Researcher: The target is a DUF1871 domain-containing protein from Sphingomonadaceae: MSEDTSLQMVRIVLHWAWDPIGVRGVEEAADEYDMYAPQVLKMLKANTPAEQIAGYLTSVVRDRMELPVQPDRDNDVSRMLQQLIVTSQ

The starting binder is a nanobody, numbered sequentially along its chain: DVQLVESGGGLVQAGGSLRLSCAASGFTFSDHIMYWGRQAPGKGREWVSGIVPNGNTTYYADSVKGRFTISRDNAKNTLYLQMNNLKPEDTALYYCARLISGEYPGMYWGQGTQVTVSS

Folding the sequences together gives this model.
């Protein structure tokens, strides 16, 4: 799987599954989380444990967005990312 | 400097209406998705509504659908929230917000305006 394809898959998961702001399905907002995708992909390529990827996502919600954390969502999204990127070959 | 200043909050009886305003400065308002959020006493902040740059697409949290209407006037750099059929559970500090991109991306929140709905 090319790096560009993997990055696009991360962007899709962040918009549709993670979505801490609630912009899911709004075409003009599809890129609202794109600045976080490169770091997530870097962690996936480094075989970072799902718990640490979830910790990063939670830190964005808490520290950058200043919204209440939802650890169960962030854990589920992290496992989804690992399954999709690893299985997309 | 980015500034977001909310106004129009107040005390209102249940079933009543209020219109909130958010004056924006320090950025090109018409290029950005704008959001409303709120924080009730003793609870975490939650998003309420969003509006795309040209104003043609709006979206809402389930708890406010059909009662609240977000709008924007790009010529006045102003965001609005029309709140109808207010309920005591709508009591909160209401904030407008936008995402900040660049080196330190995150959400920028205004100072907020208090809405209090009495039964």
């Amino acid at each position: 799987m090319s790096e560009d394809t993997s990055l696009q898959m991360v962007r899709i998961v962040l918009h549709w599954a993670w979505d801490p702001i609630g912009v899911r399905g709004v075409e003009e907002a599809a890129d609202e989380y794109d600045m976080y995708a490169p770091q997530v992909l870097k962690m996936l390529k480094a075989n970072t444990p799902a718990e640490q990827i979830a910790g990063y996502l939670t830190s964005v919600v808490r520290d950058r967005m200043e919204l209440p954390v939802q650890p169960d969502r962030d854990n589920d999204v992290s496992r989804m990312l690992q399954q999709l990127i690893v299985t997309s070959q | 400097d980015v500034q977001l200043v909310e106004s129009g909050g107040g005390l209102v009886q249940a079933g009543g209406s209020l219109r909130l305003s958010c004056a924006a400065s320090g950025f090109t308002f018409s290029d950005h998705i704008m959001y409303w959020g709120r924080q009730a006493p003793g609870k975490g902040r939650e998003w309420v509504s969003g509006i795309v740059p040209n104003g043609n697409t709006t979206y809402y949290a389930d708890s406010v659908k059909g009662r609240f209407t977000i709008s924007r006037d790009n010529a006045k750099n102003t965001l609005y929230l029309q709140m109808n059929n207010l309920k005591p559970e709508d009591t909160a500090l209401y904030y407008c917000a936008r995402l900040i991109s660049g080196e330190y991306p995150g959400m920028y929140w205004g100072q907020g305006t208090q809405v209090t709905v009495s039964s």

Modeller: Every structure and effect here is a computed prediction, with no experimental confirmation.

Researcher: Tell me whether L99Y, in CDR3, affects how the nanobody binds the target.

Modeller: It seems to: predicted binding weakens. The binder's Leu99 rests against target Ile21 and Glu32, whereas the tyrosine variant has no reliable placement on the target. A larger, rigid ring may fit this spot poorly. The starting design remains the running best.

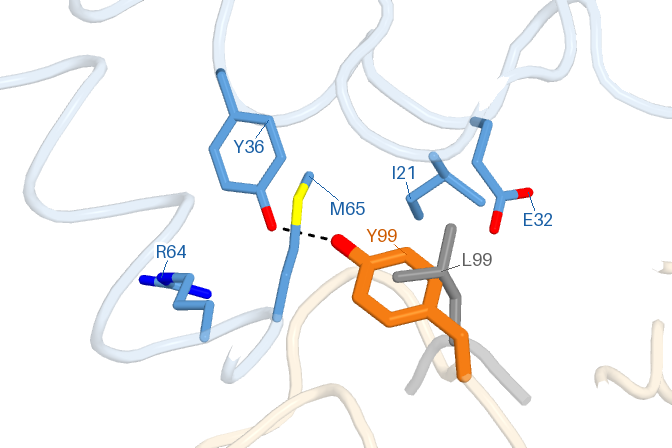
L99Y near target Ile21, Glu32 and Tyr36, with the old side chain gray, the new one orange and target residues blue. In every panel, a dashed line is a polar contact in that particular model; some don't hold up in repeat predictions, and the text doesn't count them.

Researcher: Rate Y59M, in CDR2: helps, hurts, or neutral?

Modeller: It helps greatly in the prediction and becomes the running best. Methionine touches target Val23 and Val26, just as tyrosine did, and the binder's Leu99 gains a contact with target Met35. A flexible, nonpolar chain may fit these loop valines better and let the binder settle more closely elsewhere.

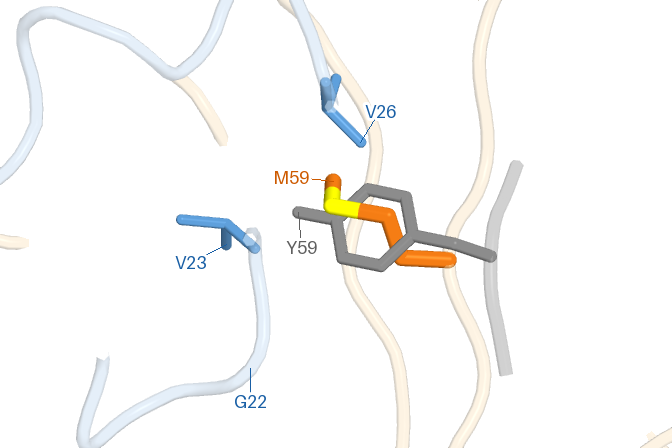
Y59M beside target Gly22, Val23 and Val26.

Researcher: What does M59Q do to affinity for the target?

Modeller: It sharply reduces predicted affinity. Glutamine keeps the contact with target Val26 but loses Val23. The binder's Leu99 also parts from target Met35, and its Pro105 loses a backbone hydrogen bond to target Tyr36. Glutamine is about as long as methionine, so its polar tip is the likely problem. Met59 stays.

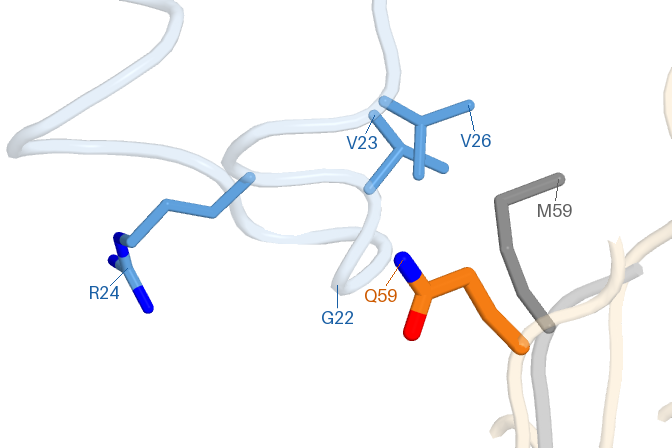
M59Q beside target Val23, Arg24 and Val26.

Researcher: Is I33L+L99W, in CDR1 and CDR3, worth pursuing for binding?

Modeller: No, it is predicted to bind far worse. In the running best, Ile33 meets target Ala29 and Glu32, while Leu99 meets target Ile21, Glu32 and Met35. The variant finds no convincing bound arrangement. After the tyrosine result I suspect the bulky tryptophan, but this step cannot separate the changes.

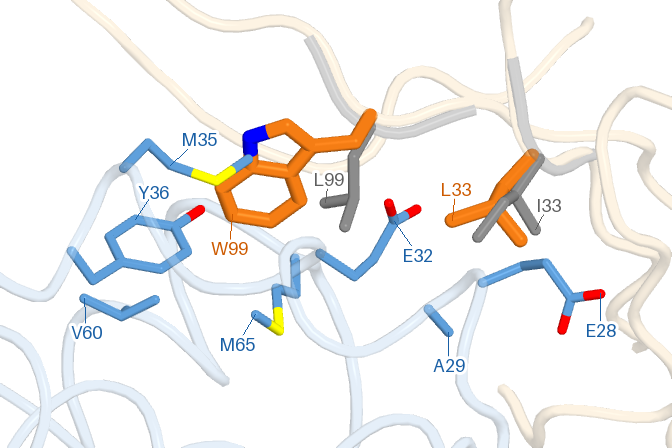
I33L+L99W laid onto the earlier design's pose, near target Ala29, Glu32 and Met35.

Researcher: Would G106D, in CDR3, outcompete the running best for the target?

Modeller: No, it is expected to lose by a wide margin. The binder's Gly106 only grazes target Tyr36 and Arg64, and with aspartate the complex is too uncertain to read. One might expect attraction to that arginine, but the target site also carries Glu32, Asp63 and Glu66, so added negative charge may be unwelcome.

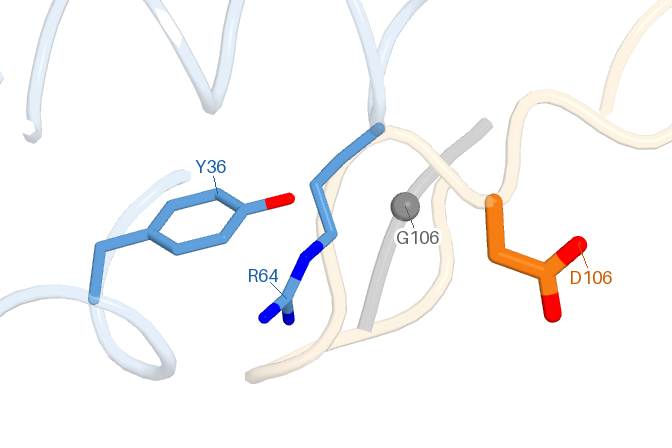
G106D laid onto the earlier design's pose, near target Tyr36 and Arg64.

Researcher: Does M59E weaken or strengthen the binder's grip?

Modeller: It greatly weakens the modelled grip. The binder's Met59 covers target Val23 and Val26, while the glutamate variant cannot be placed with confidence. Burying a charge against valines means shedding water with no polar partner in return, which would fit the glutamine result too.

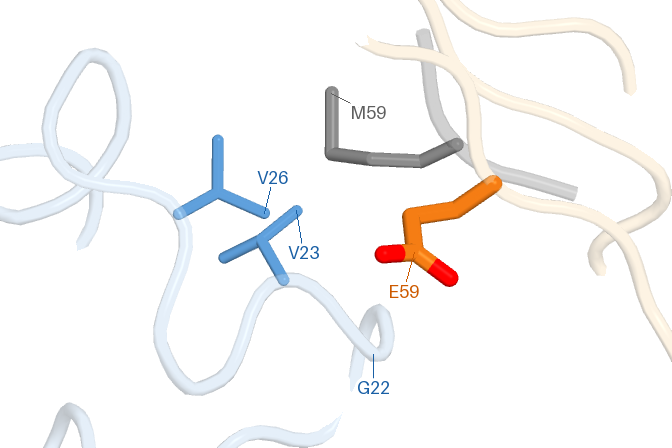
M59E beside target Gly22, Val23 and Val26.

Researcher: Tell me whether V52S, in CDR2, affects binding.

Modeller: It appears to: computed binding weakens. Both valine and serine lie against target Glu28, so the contacts don't explain the loss. Valine may simply cover the carbon portion of that glutamate better than a small, polar serine does.

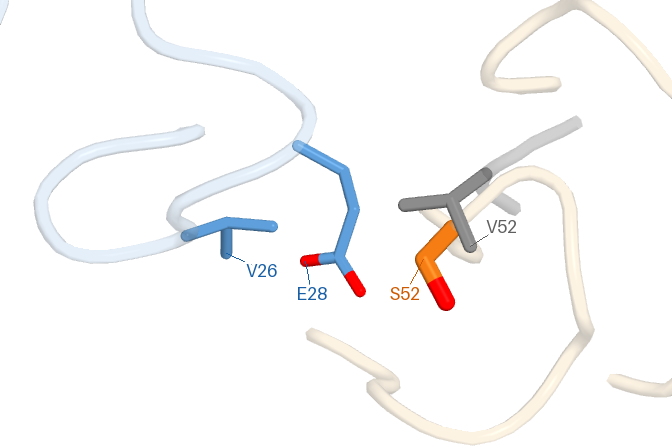
V52S beside target Val26 and Glu28.

Researcher: How would you rate P105E, in CDR3: helpful, harmful, or neutral?

Modeller: Very harmful, by the prediction. The binder's Pro105 nestles against target Met35 and Tyr36, with backbone hydrogen bonds to target Tyr36 and Arg64. Glutamate leaves no trustworthy pose. It may loosen a loop that proline holds in shape, and it brings charge to a largely nonpolar patch.

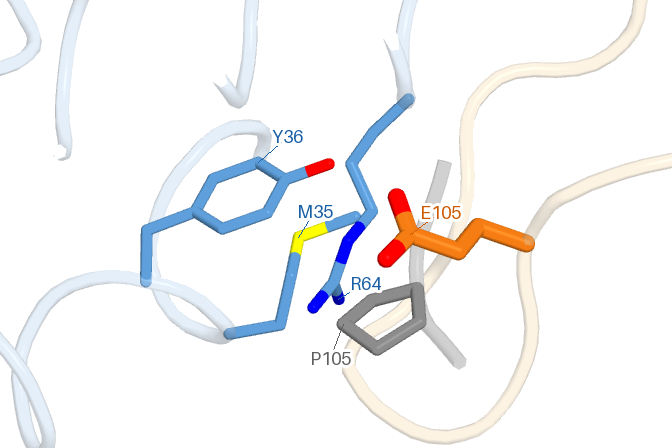
P105E laid onto the earlier design's pose, near target Met35, Tyr36 and Arg64.

Researcher: What does Y35R, in CDR1, do to affinity?

Modeller: It lowers predicted affinity a great deal. The binder's Tyr35 does two jobs, leaning on target Ile21 and Val23 and hydrogen bonding to target Glu32. Arginine could in principle pair with that glutamate, yet no dependable complex emerges. It is probably a poor substitute for the ring against the nonpolar pair.

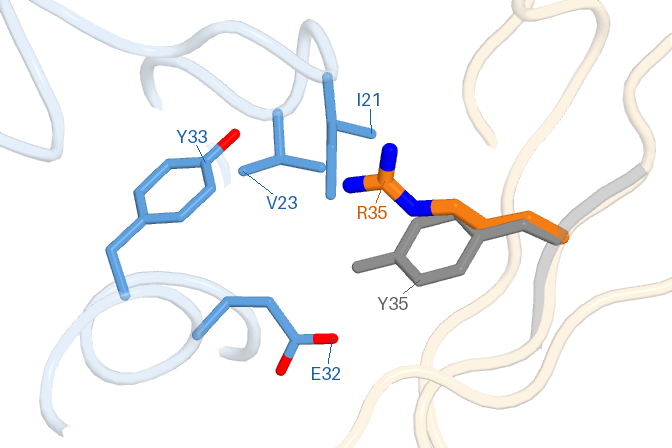
Y35R laid onto the earlier design's pose, near target Ile21, Val23 and Glu32.

Researcher: Is M107Y, in CDR3, worth pursuing?

Modeller: No, its modelled binding is much worse. The binder's Met107 fits against target Ile21 and Met65, and its backbone hydrogen bonds to the backbone of target Arg64. With tyrosine the docking becomes uncertain. I infer that a stiff ring cannot fill this space while keeping the backbones paired.

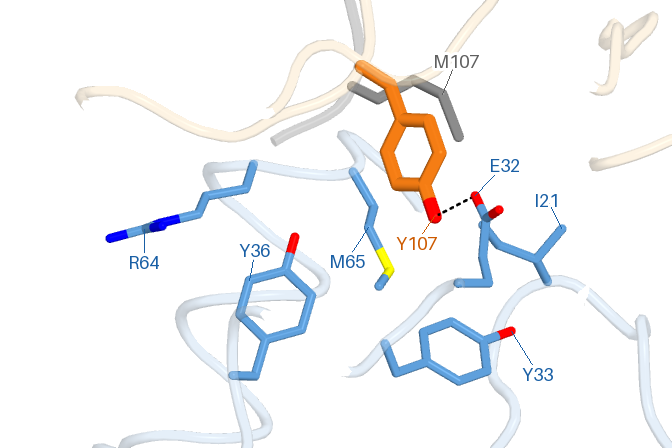
M107Y near target Ile21, Arg64 and Met65.

Researcher: Would Y35M outcompete the running best?

Modeller: No, the prediction suggests it would lose. The binder adopts a different pose, in which the new methionine merely brushes target Trp16. The tyrosine's contacts with target Ile21, Val23 and Glu32 are gone. Together with the arginine result, this suggests the position needs both a ring and a hydrogen bonding group.

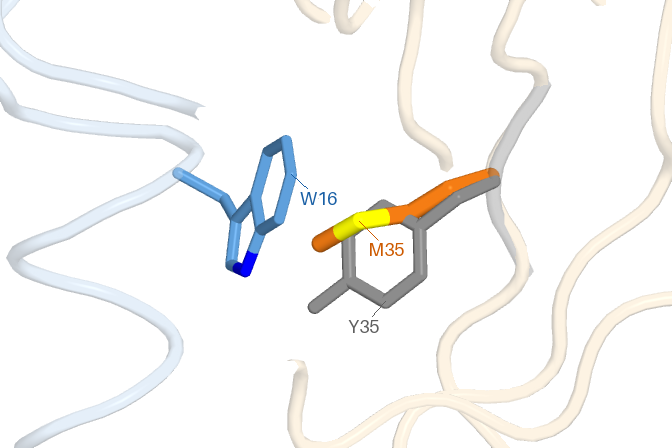
Y35M near target Trp16, with the old binder laid onto the new pose.

Researcher: Does V52I+M59Y, both in CDR2, loosen or tighten the grip?

Modeller: It loosens the predicted grip a great deal. The binder's Ile52 still meets target Glu28, and its Tyr59 meets target Val23 and Val26, but its Leu99 loses target Met35. Restoring tyrosine undoes the earlier large gain and could account for the drop, leaving isoleucine's own effect unknown. The running best still carries only Y59M.

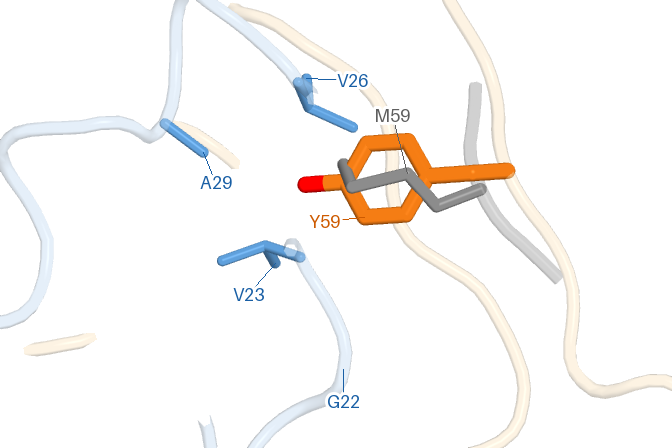
M59Y beside target Val23, Val26 and Ala29.

Researcher: Tell me whether I33A, in CDR1, makes a difference to binding.

Modeller: It seems to: predicted binding falls steeply. The binder's Ile33 lies on a target helix at Ala29 and Glu32, and the alanine variant has no well-defined placement. A lone methyl group is probably too short to cover that surface.

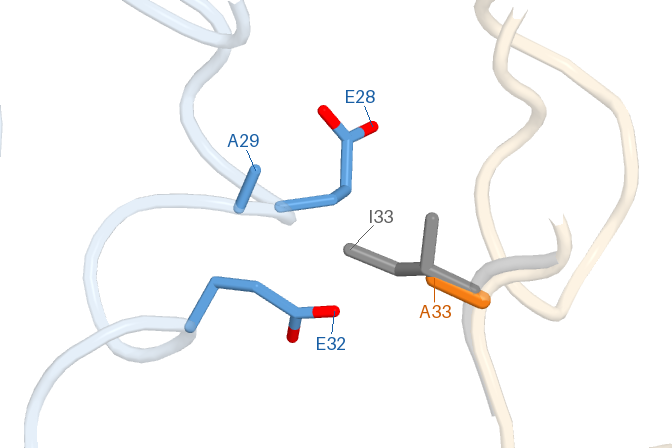
I33A laid onto the earlier design's pose, near target Glu28, Ala29 and Glu32.

Researcher: Rate I33L+G106R, in CDR1 and CDR3: helps, hurts, or neutral?

Modeller: It helps predicted binding, and both changes join the running best. The binder's Leu33 keeps isoleucine's contacts with target Ala29 and Glu32. Its Arg106 lies against target Arg64, which glycine hardly reached. Arginines can stack despite their like charges, and a positive residue may suit this acidic site better than aspartate did. Neither change appears alone, so neither gets sole credit. Leucine's acceptability here does cast more suspicion on tryptophan in I33L+L99W.

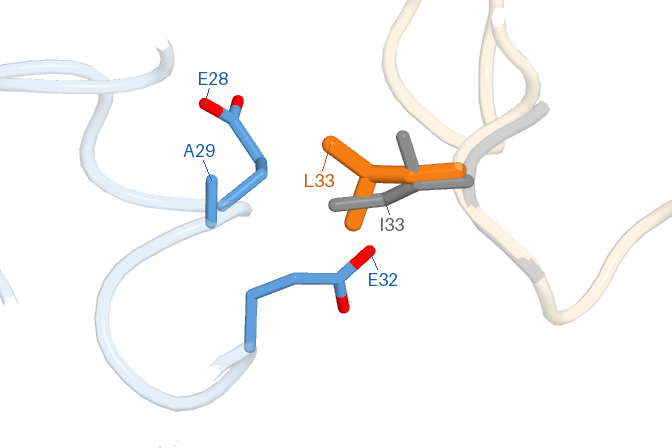
I33L beside target Glu28, Ala29 and Glu32.

Researcher: What does Y104Q+P105W, both in CDR3, do to affinity?

Modeller: It reduces computed affinity severely. In the running best, Tyr104 rests on target Arg64, while Pro105 contacts target Met35 and Tyr36 and makes a backbone hydrogen bond to the latter. The variant yields no credible pose. Losing proline may again disturb the loop, but tryptophan's bulk or the missing tyrosine could also be responsible.

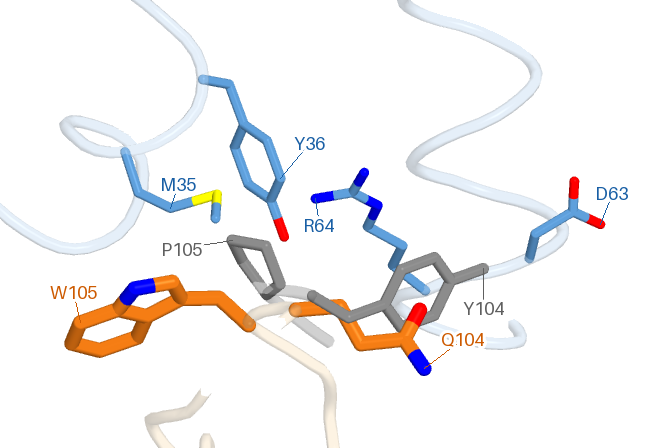
Y104Q+P105W near target Met35, Tyr36, Asp63 and Arg64.

Researcher: Would L33M outcompete the running best?

Modeller: Plausibly not; they look evenly matched in the prediction, so Leu33 stays. Methionine touches target Ala29 and Glu32 just as leucine does. Given the alanine result, this position seems to need nonpolar bulk more than one exact shape.

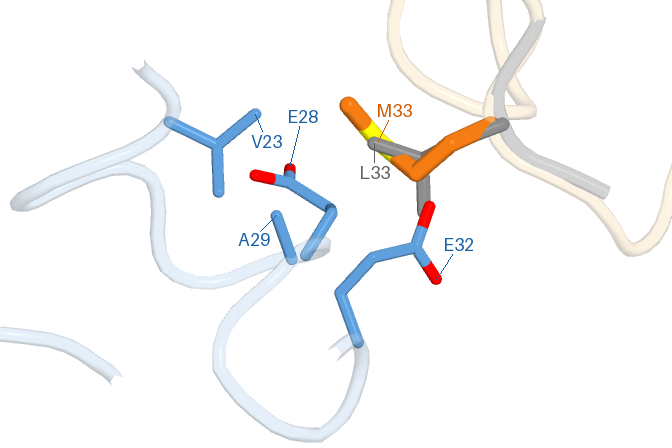
L33M near target Glu28, Ala29 and Glu32.

Researcher: Which design is best overall?

Modeller: The one carrying I33L+Y59M+G106R. It is predicted to bind far better than the start, with moderate confidence in the modelled interface.

Its sequence is: DVQLVESGGGLVQAGGSLRLSCAASGFTFSDHLMYWGRQAPGKGREWVSGIVPNGNTTMYADSVKGRFTISRDNAKNTLYLQMNNLKPEDTALYYCARLISGEYPRMYWGQGTQVTVSS

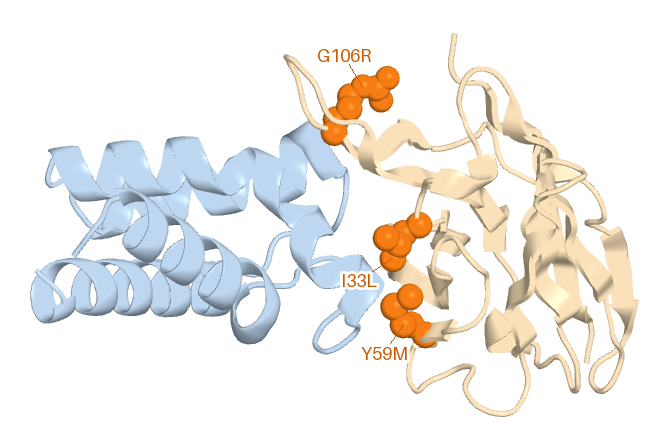
The whole final complex, with the target pale blue, the binder pale orange and the side chains of I33L+Y59M+G106R as orange spheres.

Researcher: What does this target want from a binder?

Modeller: The predictions favor nonpolar cover for the target loop bearing Ile21, Val23 and Val26. The binder's Tyr35, Trp47, Leu99 and Met107 gather around that isoleucine, while its Met59 covers both valines, joined by Thr57 at target Val26. Methionine at binder position 59 is the clearest single gain, and tyrosine at 35 adds a hydrogen bond to target Glu32.

Against the target's helices, they favor a binder with a sizeable nonpolar side chain at 33, valine over serine at 52 and proline at 105. Arginine at 106 is favored in combination with Leu33, and joins the binder's Tyr104 against target Arg64, whose backbone pairs with that of binder Met107. The framework also takes part, although no step probes it: its Trp109 contacts target Glu66 and Leu67 and hydrogen bonds to the backbone of target Met65, and its Arg45 forms a salt bridge with target Glu66.

On the binder, the predictions argue against aromatic rings at 59, 99 and 107, glutamine at 59, and acidic residues at 59, 105 and 106. They also disfavor trimming position 33 to alanine or giving up Tyr35 or Pro105.